Mutating a nanobody against a Thermoprotei methyltransferase

The target is methylated-DNA--protein-cysteine methyltransferase from Thermoprotei: MDEEILYDVLEFIPMGYVTTYKALGKFLGINQRKVAYLLKNNKNPIIVPCHRVVMSNGELGGYTPYGKNFKKSLLESEGVKIVNGKVDKKCIIEDLSLLEKFY

The starting binder is a 126-residue nanobody: QVQLVESGGGLVQAGGSLRLSCAASGRTLIINLVGWYRQAPGKQRELVAAISIFGGTEYGDFVKGRFTISRGNAKNTVYLQMNSLSVEDTAVYYCAALRLTPKRPPSTEIESMDYWGQGTQVTVSS

Here is the predicted structure of the unmutated complex.
Amino acid sequence: MDEEILYDVLEFIPMGYVTTYKALGKFLGINQRKVAYLLKNNKNPIIVPCHRVVMSNGELGGYTPYGKNFKKSLLESEGVKIVNGKVDKKCIIEDLSLLEKFY
Amino acid sequence: QVQLVESGGGLVQAGGSLRLSCAASGRTLIINLVGWYRQAPGKQRELVAAISIFGGTEYGDFVKGRFTISRGNAKNTVYLQMNSLSVEDTAVYYCAALRLTPKRPPSTEIESMDYWGQGTQVTVSS
């Protein structure tokens, strides 16, 4: 199921980095609205790091149910640099094939 | 409960090509390292090619650029394109998969594989 696969792929996003709804959509062959819907329904946020998914322009987007401010705090505690409400591009993995270097 | 199914084996003349396919129930191969292995009569099973979930590949030394491993567009099917086949490539070819985790380095060792297919026979005639 797309939900289980999406959640498993998210576990590979390392602390200190984020990916985007667009990158996940491209990797899985589904549109990014469906990615956002599946992430909103995540019932295991301790294990599945959906807070590490942001918009392509670096804006945080939402974080149900905890809110955007909590998402920002969580990302910063992991070493993600956020300037003027946008994640620093160096922290954004836009091509999931680049995850190979971590694994 | 993952079942791997190989297809595409058969008889081919030396110099010819075959394309092997490996598929699993559902979409589970997307999140697995997948490898092709082969075993000729009287020989040990050996790595032919492997592909990670993010696209990294590894090949056995005997491949020498003749074979290519890839994933299909939906990433849940893995292919082995075999070109320039010789009689020494005659073997049973097995698909195998390893569920990767972020804390475990990938491995192509036979003992590390979580799932194996039943195998498909490739026979190269001279």
């Amino acid at each position: 199921m797309d939900e289980e696969i999406l959640y498993d792929v998210l576990e590979f996003i390392p602390m200190g980095y984020v990916t985007t709804y667009k990158a996940l959509g491209k990797f899985l062959g589904i549109n990014q609205r469906k990615v956002a819907y599946l992430l909103k329904n995540n019932k295991n946020p301790i294990i599945v790091p959906c807070h590490r998914v942001v918009m392509s322009n670096g804006e945080l987007g939402g974080y149900t149910p905890y809110g955007k401010n909590f998402k920002k705090s969580l990302l910063e505690s992991e070493g993600v640099k956020i300037v003027n409400g946008k994640v620093d591009k160096k922290c954004i993995i836009e091509d999931l094939s680049l995850l190979e270097k971590f694994y | 409960q993952v079942q791997l199914v190989e297809s595409g084996g058969g008889l081919v003349q030396a110099g010819g090509s075959l394309r092997l396919s490996c598929a699993a129930s559902g979409r589970t191969l997307i999140i697995n390292l997948v490898g092709w292995y082969r075993q000729a009569p009287g020989k040990q099973r050996e790595l032919v090619a492997a592909i990670s979930i993010f696209g990294g590949t590894e090949y056995g030394d005997f491949v020498k650029g003749r074979f290519t491993i890839s994933r299909g567009n939906a990433k849940n099917t893995v292919y082995l394109q075999m070109n320039s086949l010789s009689v020494e490539d005659t073997a049973v070819y097995y698909c195998a998969a390893l569920r990767l985790t972020p804390k475990r380095p990938p491995s192509t060792e036979i003992e590390s594989m979580d799932y194996w297919g039943q195998g498909t026979q490739v026979t190269v005639s001279s």

The site is mostly helical. It offers the target's hydrophobic Ile5, Phe12, Phe27, Leu96 and Leu99, its acidic Asp2, Asp8, Glu11 and Glu100, and its loop residue Tyr103. All three binder CDR loops reach it, as does framework Lys75. Numbering runs sequentially along each chain and follows no antibody scheme.

All structures and binding effects here are computed, not measured, and may be mistaken. Each variant is built on the best design so far, the incumbent, and compared with it.

1. R99G removes a CDR3 arginine that forms a salt bridge with target Asp8. When you put it into the binder, predicted affinity falls sharply. No reliable bound structure emerges. Losing the charge pair is a likely cause, and glycine may also loosen the loop.

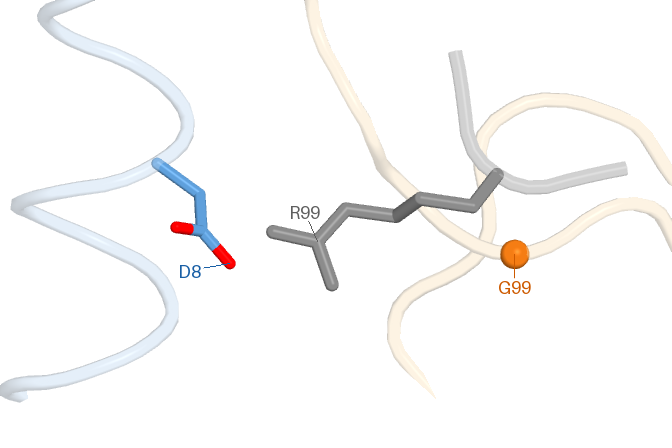
R99G beside target Asp8, with the old side chain gray, the new residue orange and the target blue. In every panel, a dashed line is a polar contact in that particular model; some don't hold up in repeat predictions, and the text doesn't count them.

2. S52K/P106R replaces a CDR2 serine hydrogen-bonded to target Glu100 and a CDR3 proline resting on target Tyr103. For the binder carrying both, predicted association is favored over the start, making it the incumbent. Lys52 only grazes Tyr103, while Arg106 lies against it and hydrogen-bonds to the backbone of target Phe102. Added positive charge may suit this acidic site, though neither mutation can be credited alone.

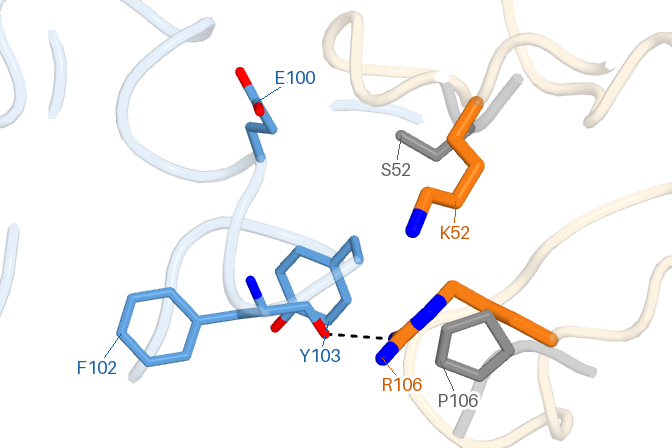
S52K/P106R with target Glu100, Phe102 and Tyr103.

3. I31L/P102K changes a CDR1 isoleucine touching target Asp8 and a CDR3 proline seated on target Glu11 and Phe12. Here's the takeaway: predicted binding deteriorates. Leu31 finds no steady partner, and Lys102 bonds to the Glu11 backbone but leaves Phe12, as does binder Ile53. Poorer coverage of that ring may outweigh the new hydrogen bond.

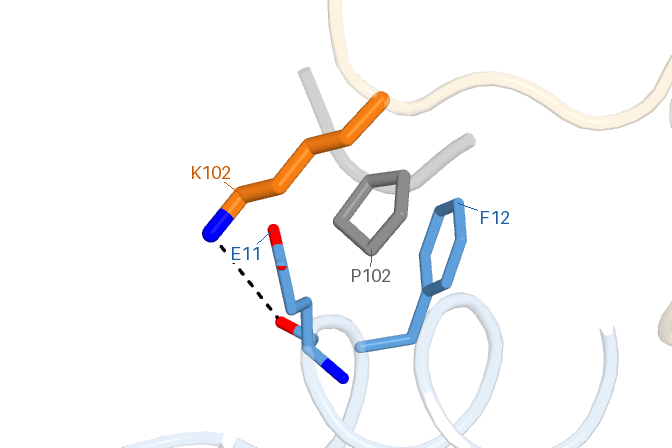
P102K near target Glu11 and Phe12, with the old binder laid onto the new pose.

4. L100M alters a CDR3 leucine that just brushes target Phe12. With methionine there, predicted affinity rises, and the mutation is carried forward. Met100 lightly touches target Phe12 and Tyr103. Binder Lys52 gains a hydrogen bond to the Tyr103 backbone, while binder Arg106 loses its bond to target Phe102. The flexible, unbranched side chain may help the surrounding loops settle.

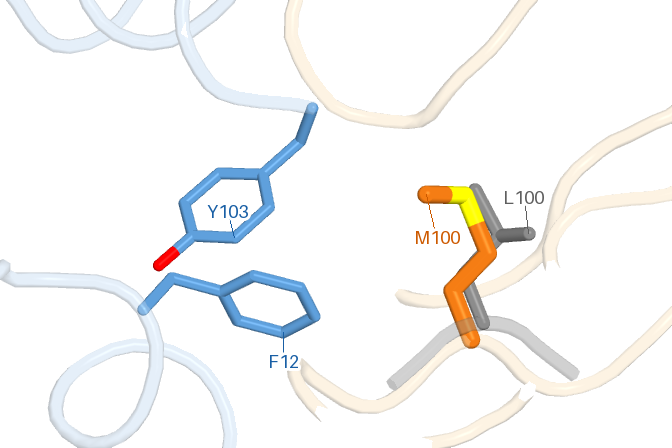
L100M with target Phe12 and Tyr103.

5. K52T/P102K replaces the lysine bonded to target Tyr103 and the proline now touching target Glu11, Phe12 and Tyr103. For this variant, modelled association is on par with the incumbent, which stays. Thr52 hydrogen-bonds to target Glu100, binder Arg106 forms a salt bridge with that same residue, and Lys102 keeps only Tyr103. The new polar contacts may offset those lost.

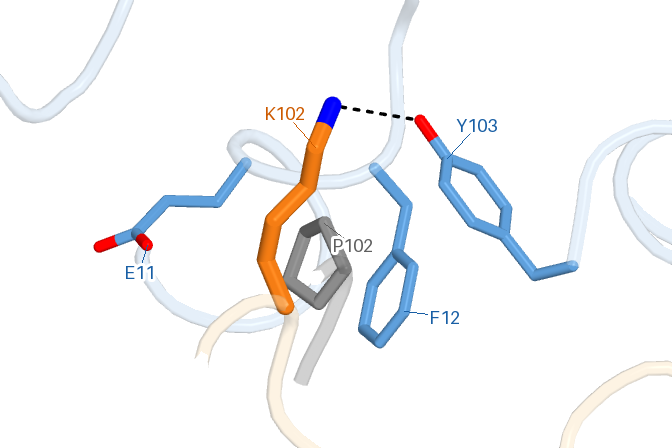
P102K with target Glu11, Phe12 and Tyr103.

6. R27E/M100N reverses the charge of a CDR1 arginine that pairs with target Asp2 and bonds to the backbone of target Leu28, and replaces the methionine near target Phe12 and Tyr103. The takeaway is that predicted binding weakens. Glu27 merely skims target Met1, and Asn100 skims Phe12. An acid probably sits poorly near Asp2, but the polar asparagine could share the blame.

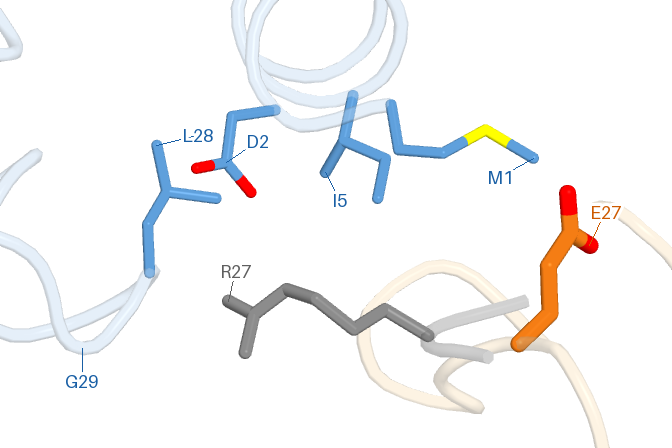
R27E with target Met1, Asp2, Ile5 and Leu28.

7. I31L/R106T changes the isoleucine against target Asp8 and an arginine that now scarcely reaches target Tyr103. When you put both into the binder, predicted affinity rises, and this variant becomes the incumbent. Leu31 contacts target Ile5 as well as Asp8, while Thr106 has no lasting contact. Leucine may fit this helix better, but it made no steady contact in variant 3, so the gain belongs to the pair.

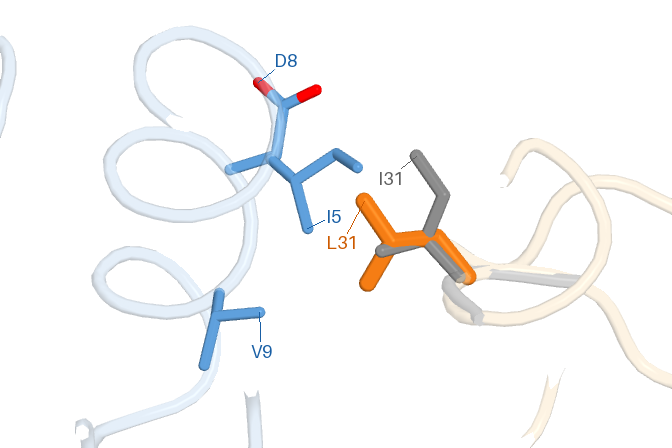
I31L with target Ile5, Asp8 and Val9.

8. I53H/P102K replaces two residues lying on target Phe12: a CDR2 isoleucine and the proline that also meets target Glu11 and Tyr103. For the binder carrying them, computed association is strongly disfavored relative to the incumbent. Both new side chains make only glancing contacts, and binder Arg27 and Lys52 lose their bonds to the target backbone. Since P102K was tolerated in variant 5, the more polar histidine is a suspect, though it is not tested alone.

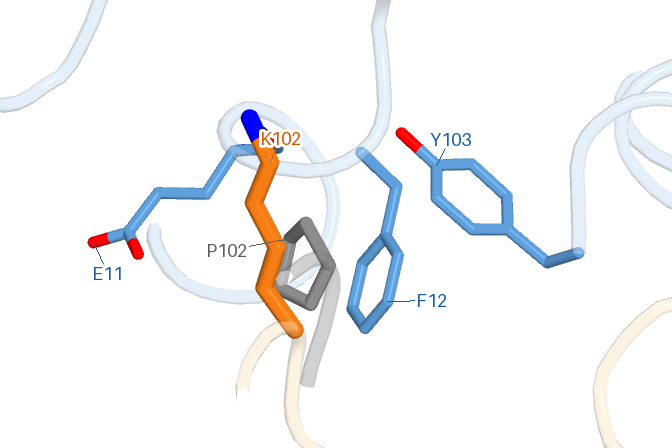
P102K beside target Glu11, Phe12 and Tyr103.

9. F54I/P102N changes that proline along with a CDR2 phenylalanine nestled among target Phe12, Phe27, Leu96, Leu99, Glu100 and Tyr103. Here's the takeaway: predicted binding deteriorates severely. The binder cannot be placed with confidence. Isoleucine probably fails to fill the space of the aromatic ring, and losing the proline may add to the cost.

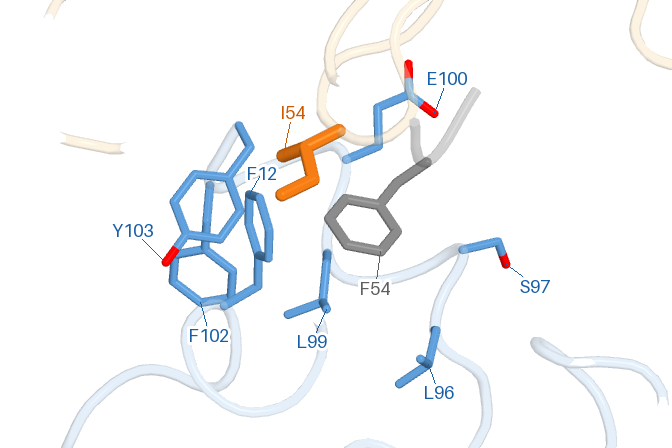
F54I laid onto the earlier design's pose, among target residues including Phe12, Leu96, Leu99 and Tyr103.

10. K52L/F54T removes the lysine bonded to the backbone of target Tyr103 and the same enclosed phenylalanine. With these mutations, predicted affinity drops steeply, again leaving no trustworthy complex. Leucine's side chain cannot donate a hydrogen bond, and small, polar threonine seems a poor match for a hydrophobic pocket. Their separate costs are unknown.

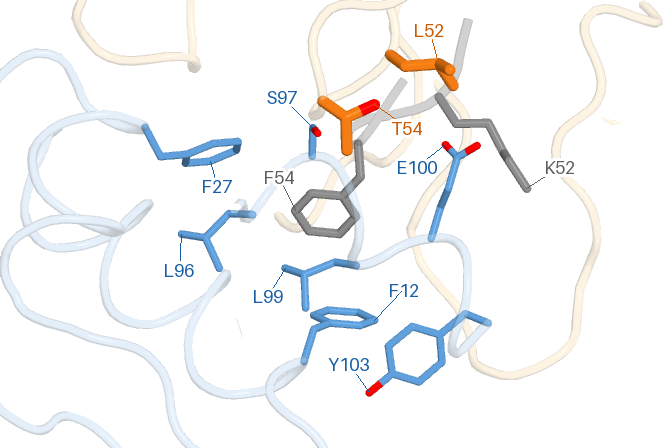
K52L/F54T with target residues including Phe12, Phe27, Leu99 and Tyr103.

11. I30M swaps a CDR1 isoleucine that leans on target Ile5 and Phe27. For the binder carrying it, predicted association is about level with the incumbent, so the mutation is not kept. Met30 touches target Phe27 and Leu28, binder Thr28 takes over the Ile5 contact, and binder Arg27 loses its bond to Leu28. This looks like an even exchange of contacts.

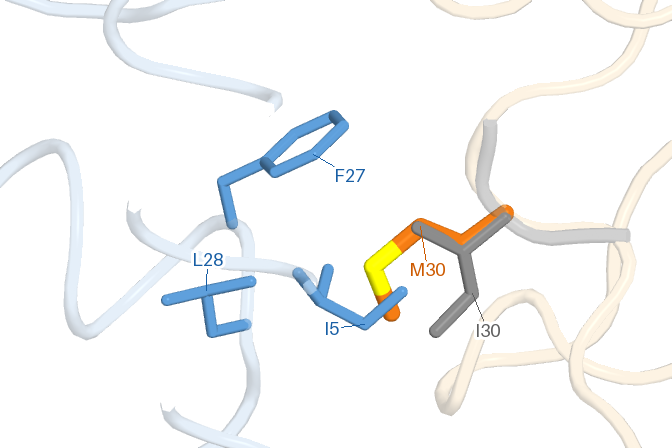
I30M with target Ile5, Phe27 and Leu28.

12. K52S puts the starting serine in place of the lysine bonded to the backbone of target Tyr103. The upshot is weaker predicted binding. Ser52 makes no steady contact, not even its original bond to target Glu100. This single change suggests that lysine's reach or charge is useful here, although variant 5 shows that a shorter residue can find another partner.

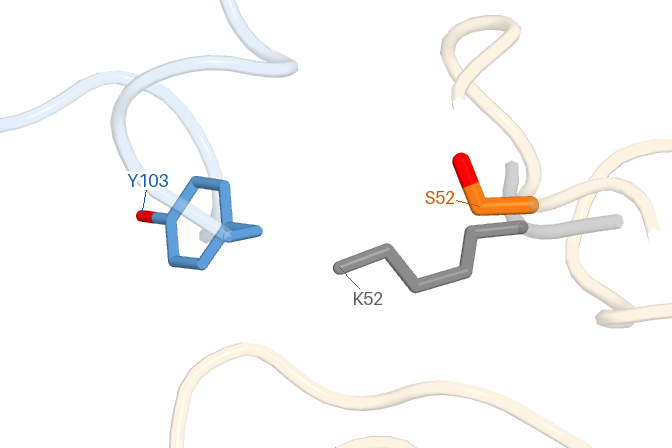
K52S beside target Tyr103.

13. G56E adds a side chain to a CDR2 glycine at the fringe of target Glu100. When you put it into the binder, predicted affinity falls sharply. Glu56 presses against the like-charged Glu100, the binder shifts, and its Lys52 leaves target Tyr103 to pair with Glu100. Repulsion and crowding are both plausible causes.

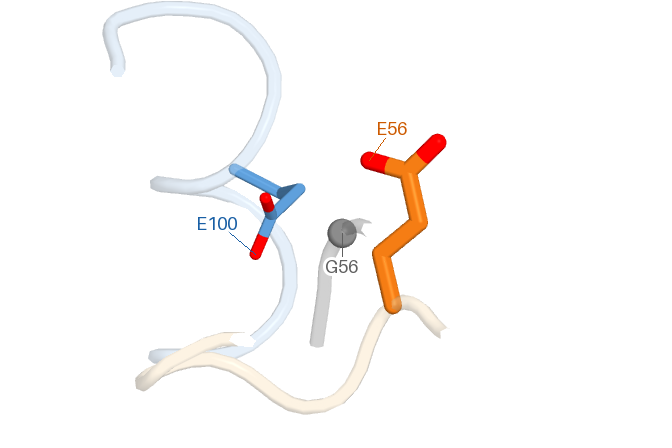
G56E beside target Glu100.

14. G55R/P102A changes the adjacent glycine, also just touching target Glu100, and the proline on target Glu11, Phe12 and Tyr103. For this variant, modelled association is heavily disfavored relative to the incumbent. There is no dependable structure to explain why. Arginine might seem to suit a nearby acid, but the turn may need glycine, or CDR3 may need its rigid proline.

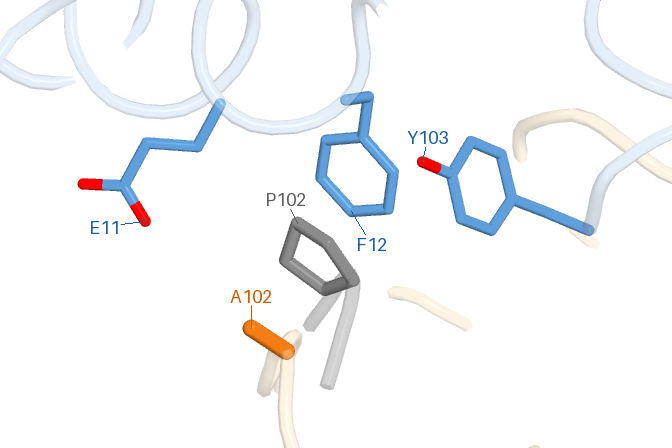
P102A laid onto the earlier design's pose, with target Glu11, Phe12 and Tyr103.

15. G56D places aspartate at the glycine bordering target Glu100. Here's the takeaway: predicted binding deteriorates greatly. The backbone of Asp56 hydrogen-bonds to Glu100, but the two negative charges sit close together, and binder Lys75 leaves target Phe27. As with glutamate, charge and bulk both appear costly here.

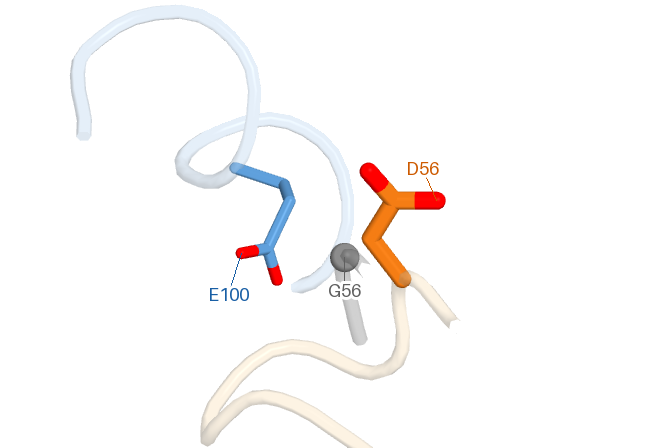
G56D beside target Glu100.

16. T101G/S112E alters two CDR3 residues, a threonine that grazes target Phe12 and a serine with no steady target contact. With both in the binder, predicted affinity falls. Neither position changes its contacts, so those do not explain the result. Binder Met100 gains target Asp8 and Val9 while binder Leu31 loses target Ile5 and Asp8, hinting at an indirect effect through loop shape.

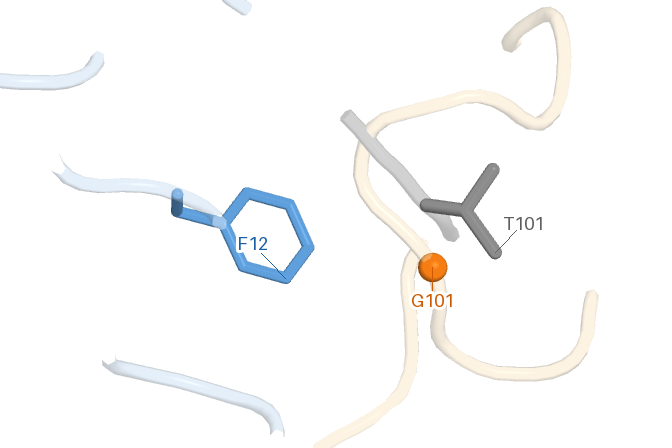
T101G beside target Phe12.

17. M100W replaces the methionine lightly touching target Phe12 and Tyr103. For the binder carrying tryptophan, predicted association is far less favorable than for the incumbent, and no convincing bound arrangement appears. The large, rigid ring probably does not fit where leucine and methionine do. A light contact need not mean there is room to spare.

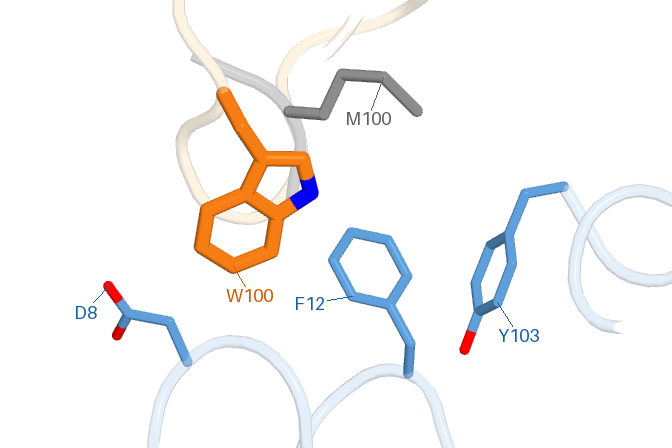
M100W with target Asp8, Phe12 and Tyr103.

18. L31K/G56H changes the leucine on target Ile5 and Asp8 and the glycine beside target Glu100. The takeaway is much weaker predicted binding, even though Lys31 forms salt bridges with target Asp8 and Glu11. His56 lies against Glu100, and binder Lys52 and Phe54 both lose target Tyr103. Every replacement of Gly56 accompanies a large loss, suggesting that bulk matters there, though Lys31 may also contribute.

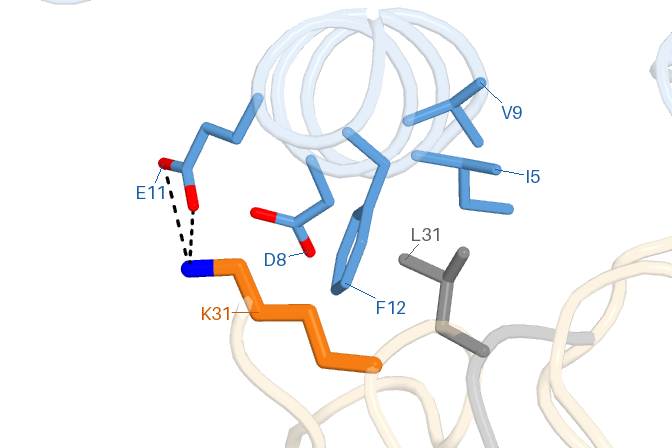
L31K with target residues including Ile5, Asp8 and Glu11.

19. I53R/R99G replaces the isoleucine on target Phe12 and the arginine paired with target Asp8. When you put both into the binder, predicted affinity plunges, and its position on the target is uncertain. R99G alone was very costly in variant 1 and may suffice here, while a charge beside Phe12 could add a penalty.

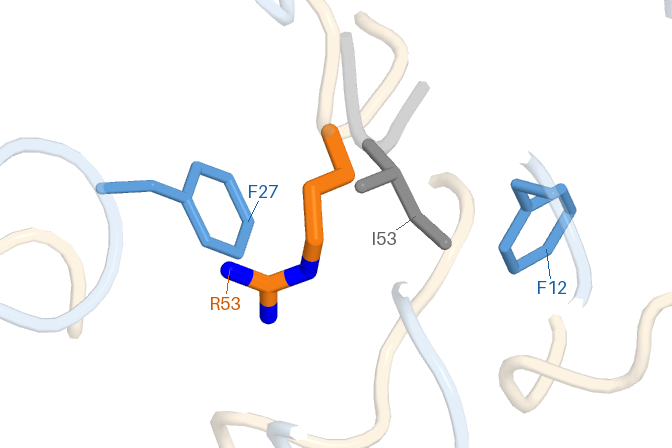
I53R with target Phe12 and Phe27.

The best design overall is variant 7, which carries I31L/S52K/L100M/P106T relative to the start: QVQLVESGGGLVQAGGSLRLSCAASGRTLILNLVGWYRQAPGKQRELVAAIKIFGGTEYGDFVKGRFTISRGNAKNTVYLQMNSLSVEDTAVYYCAALRMTPKRPTSTEIESMDYWGQGTQVTVSS

It is predicted to bind far better than the starting nanobody, with moderate confidence in the modelled interface.

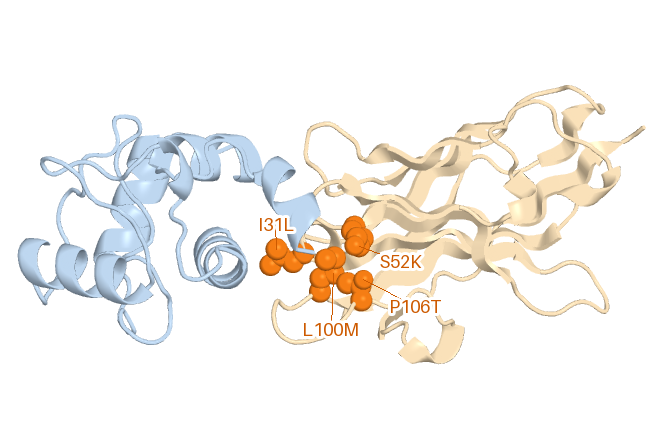
The final complex, with the target pale blue, the binder pale orange and the side chains that differ from the start as orange spheres.

Against this target, the predictions favor a hydrophobic center. Binder Phe54 supplies an aromatic ring among target Phe12, Phe27, Leu96, Leu99 and Tyr103, while binder Ile53 and Pro102 help cover Phe12, though all three are tested only in paired mutations. Medium-sized nonpolar side chains suit binder positions 30 and 31, near target Ile5, and flexible methionine is the best residue tried at binder position 100.

Around that center, the predictions favor long, positively charged side chains: binder Arg99 for target Asp8, binder Arg27 for target Asp2 and the Leu28 backbone, and binder Lys52 for the backbone of target Tyr103. They also favor keeping glycine at binder position 56 and, less certainly, 55. They argue against acids beside target Glu100 and probably Asp2, tryptophan at binder position 100, and smaller replacements for binder Phe54. Extra salt bridges offer no assurance of better predicted binding when established contacts are lost along the way.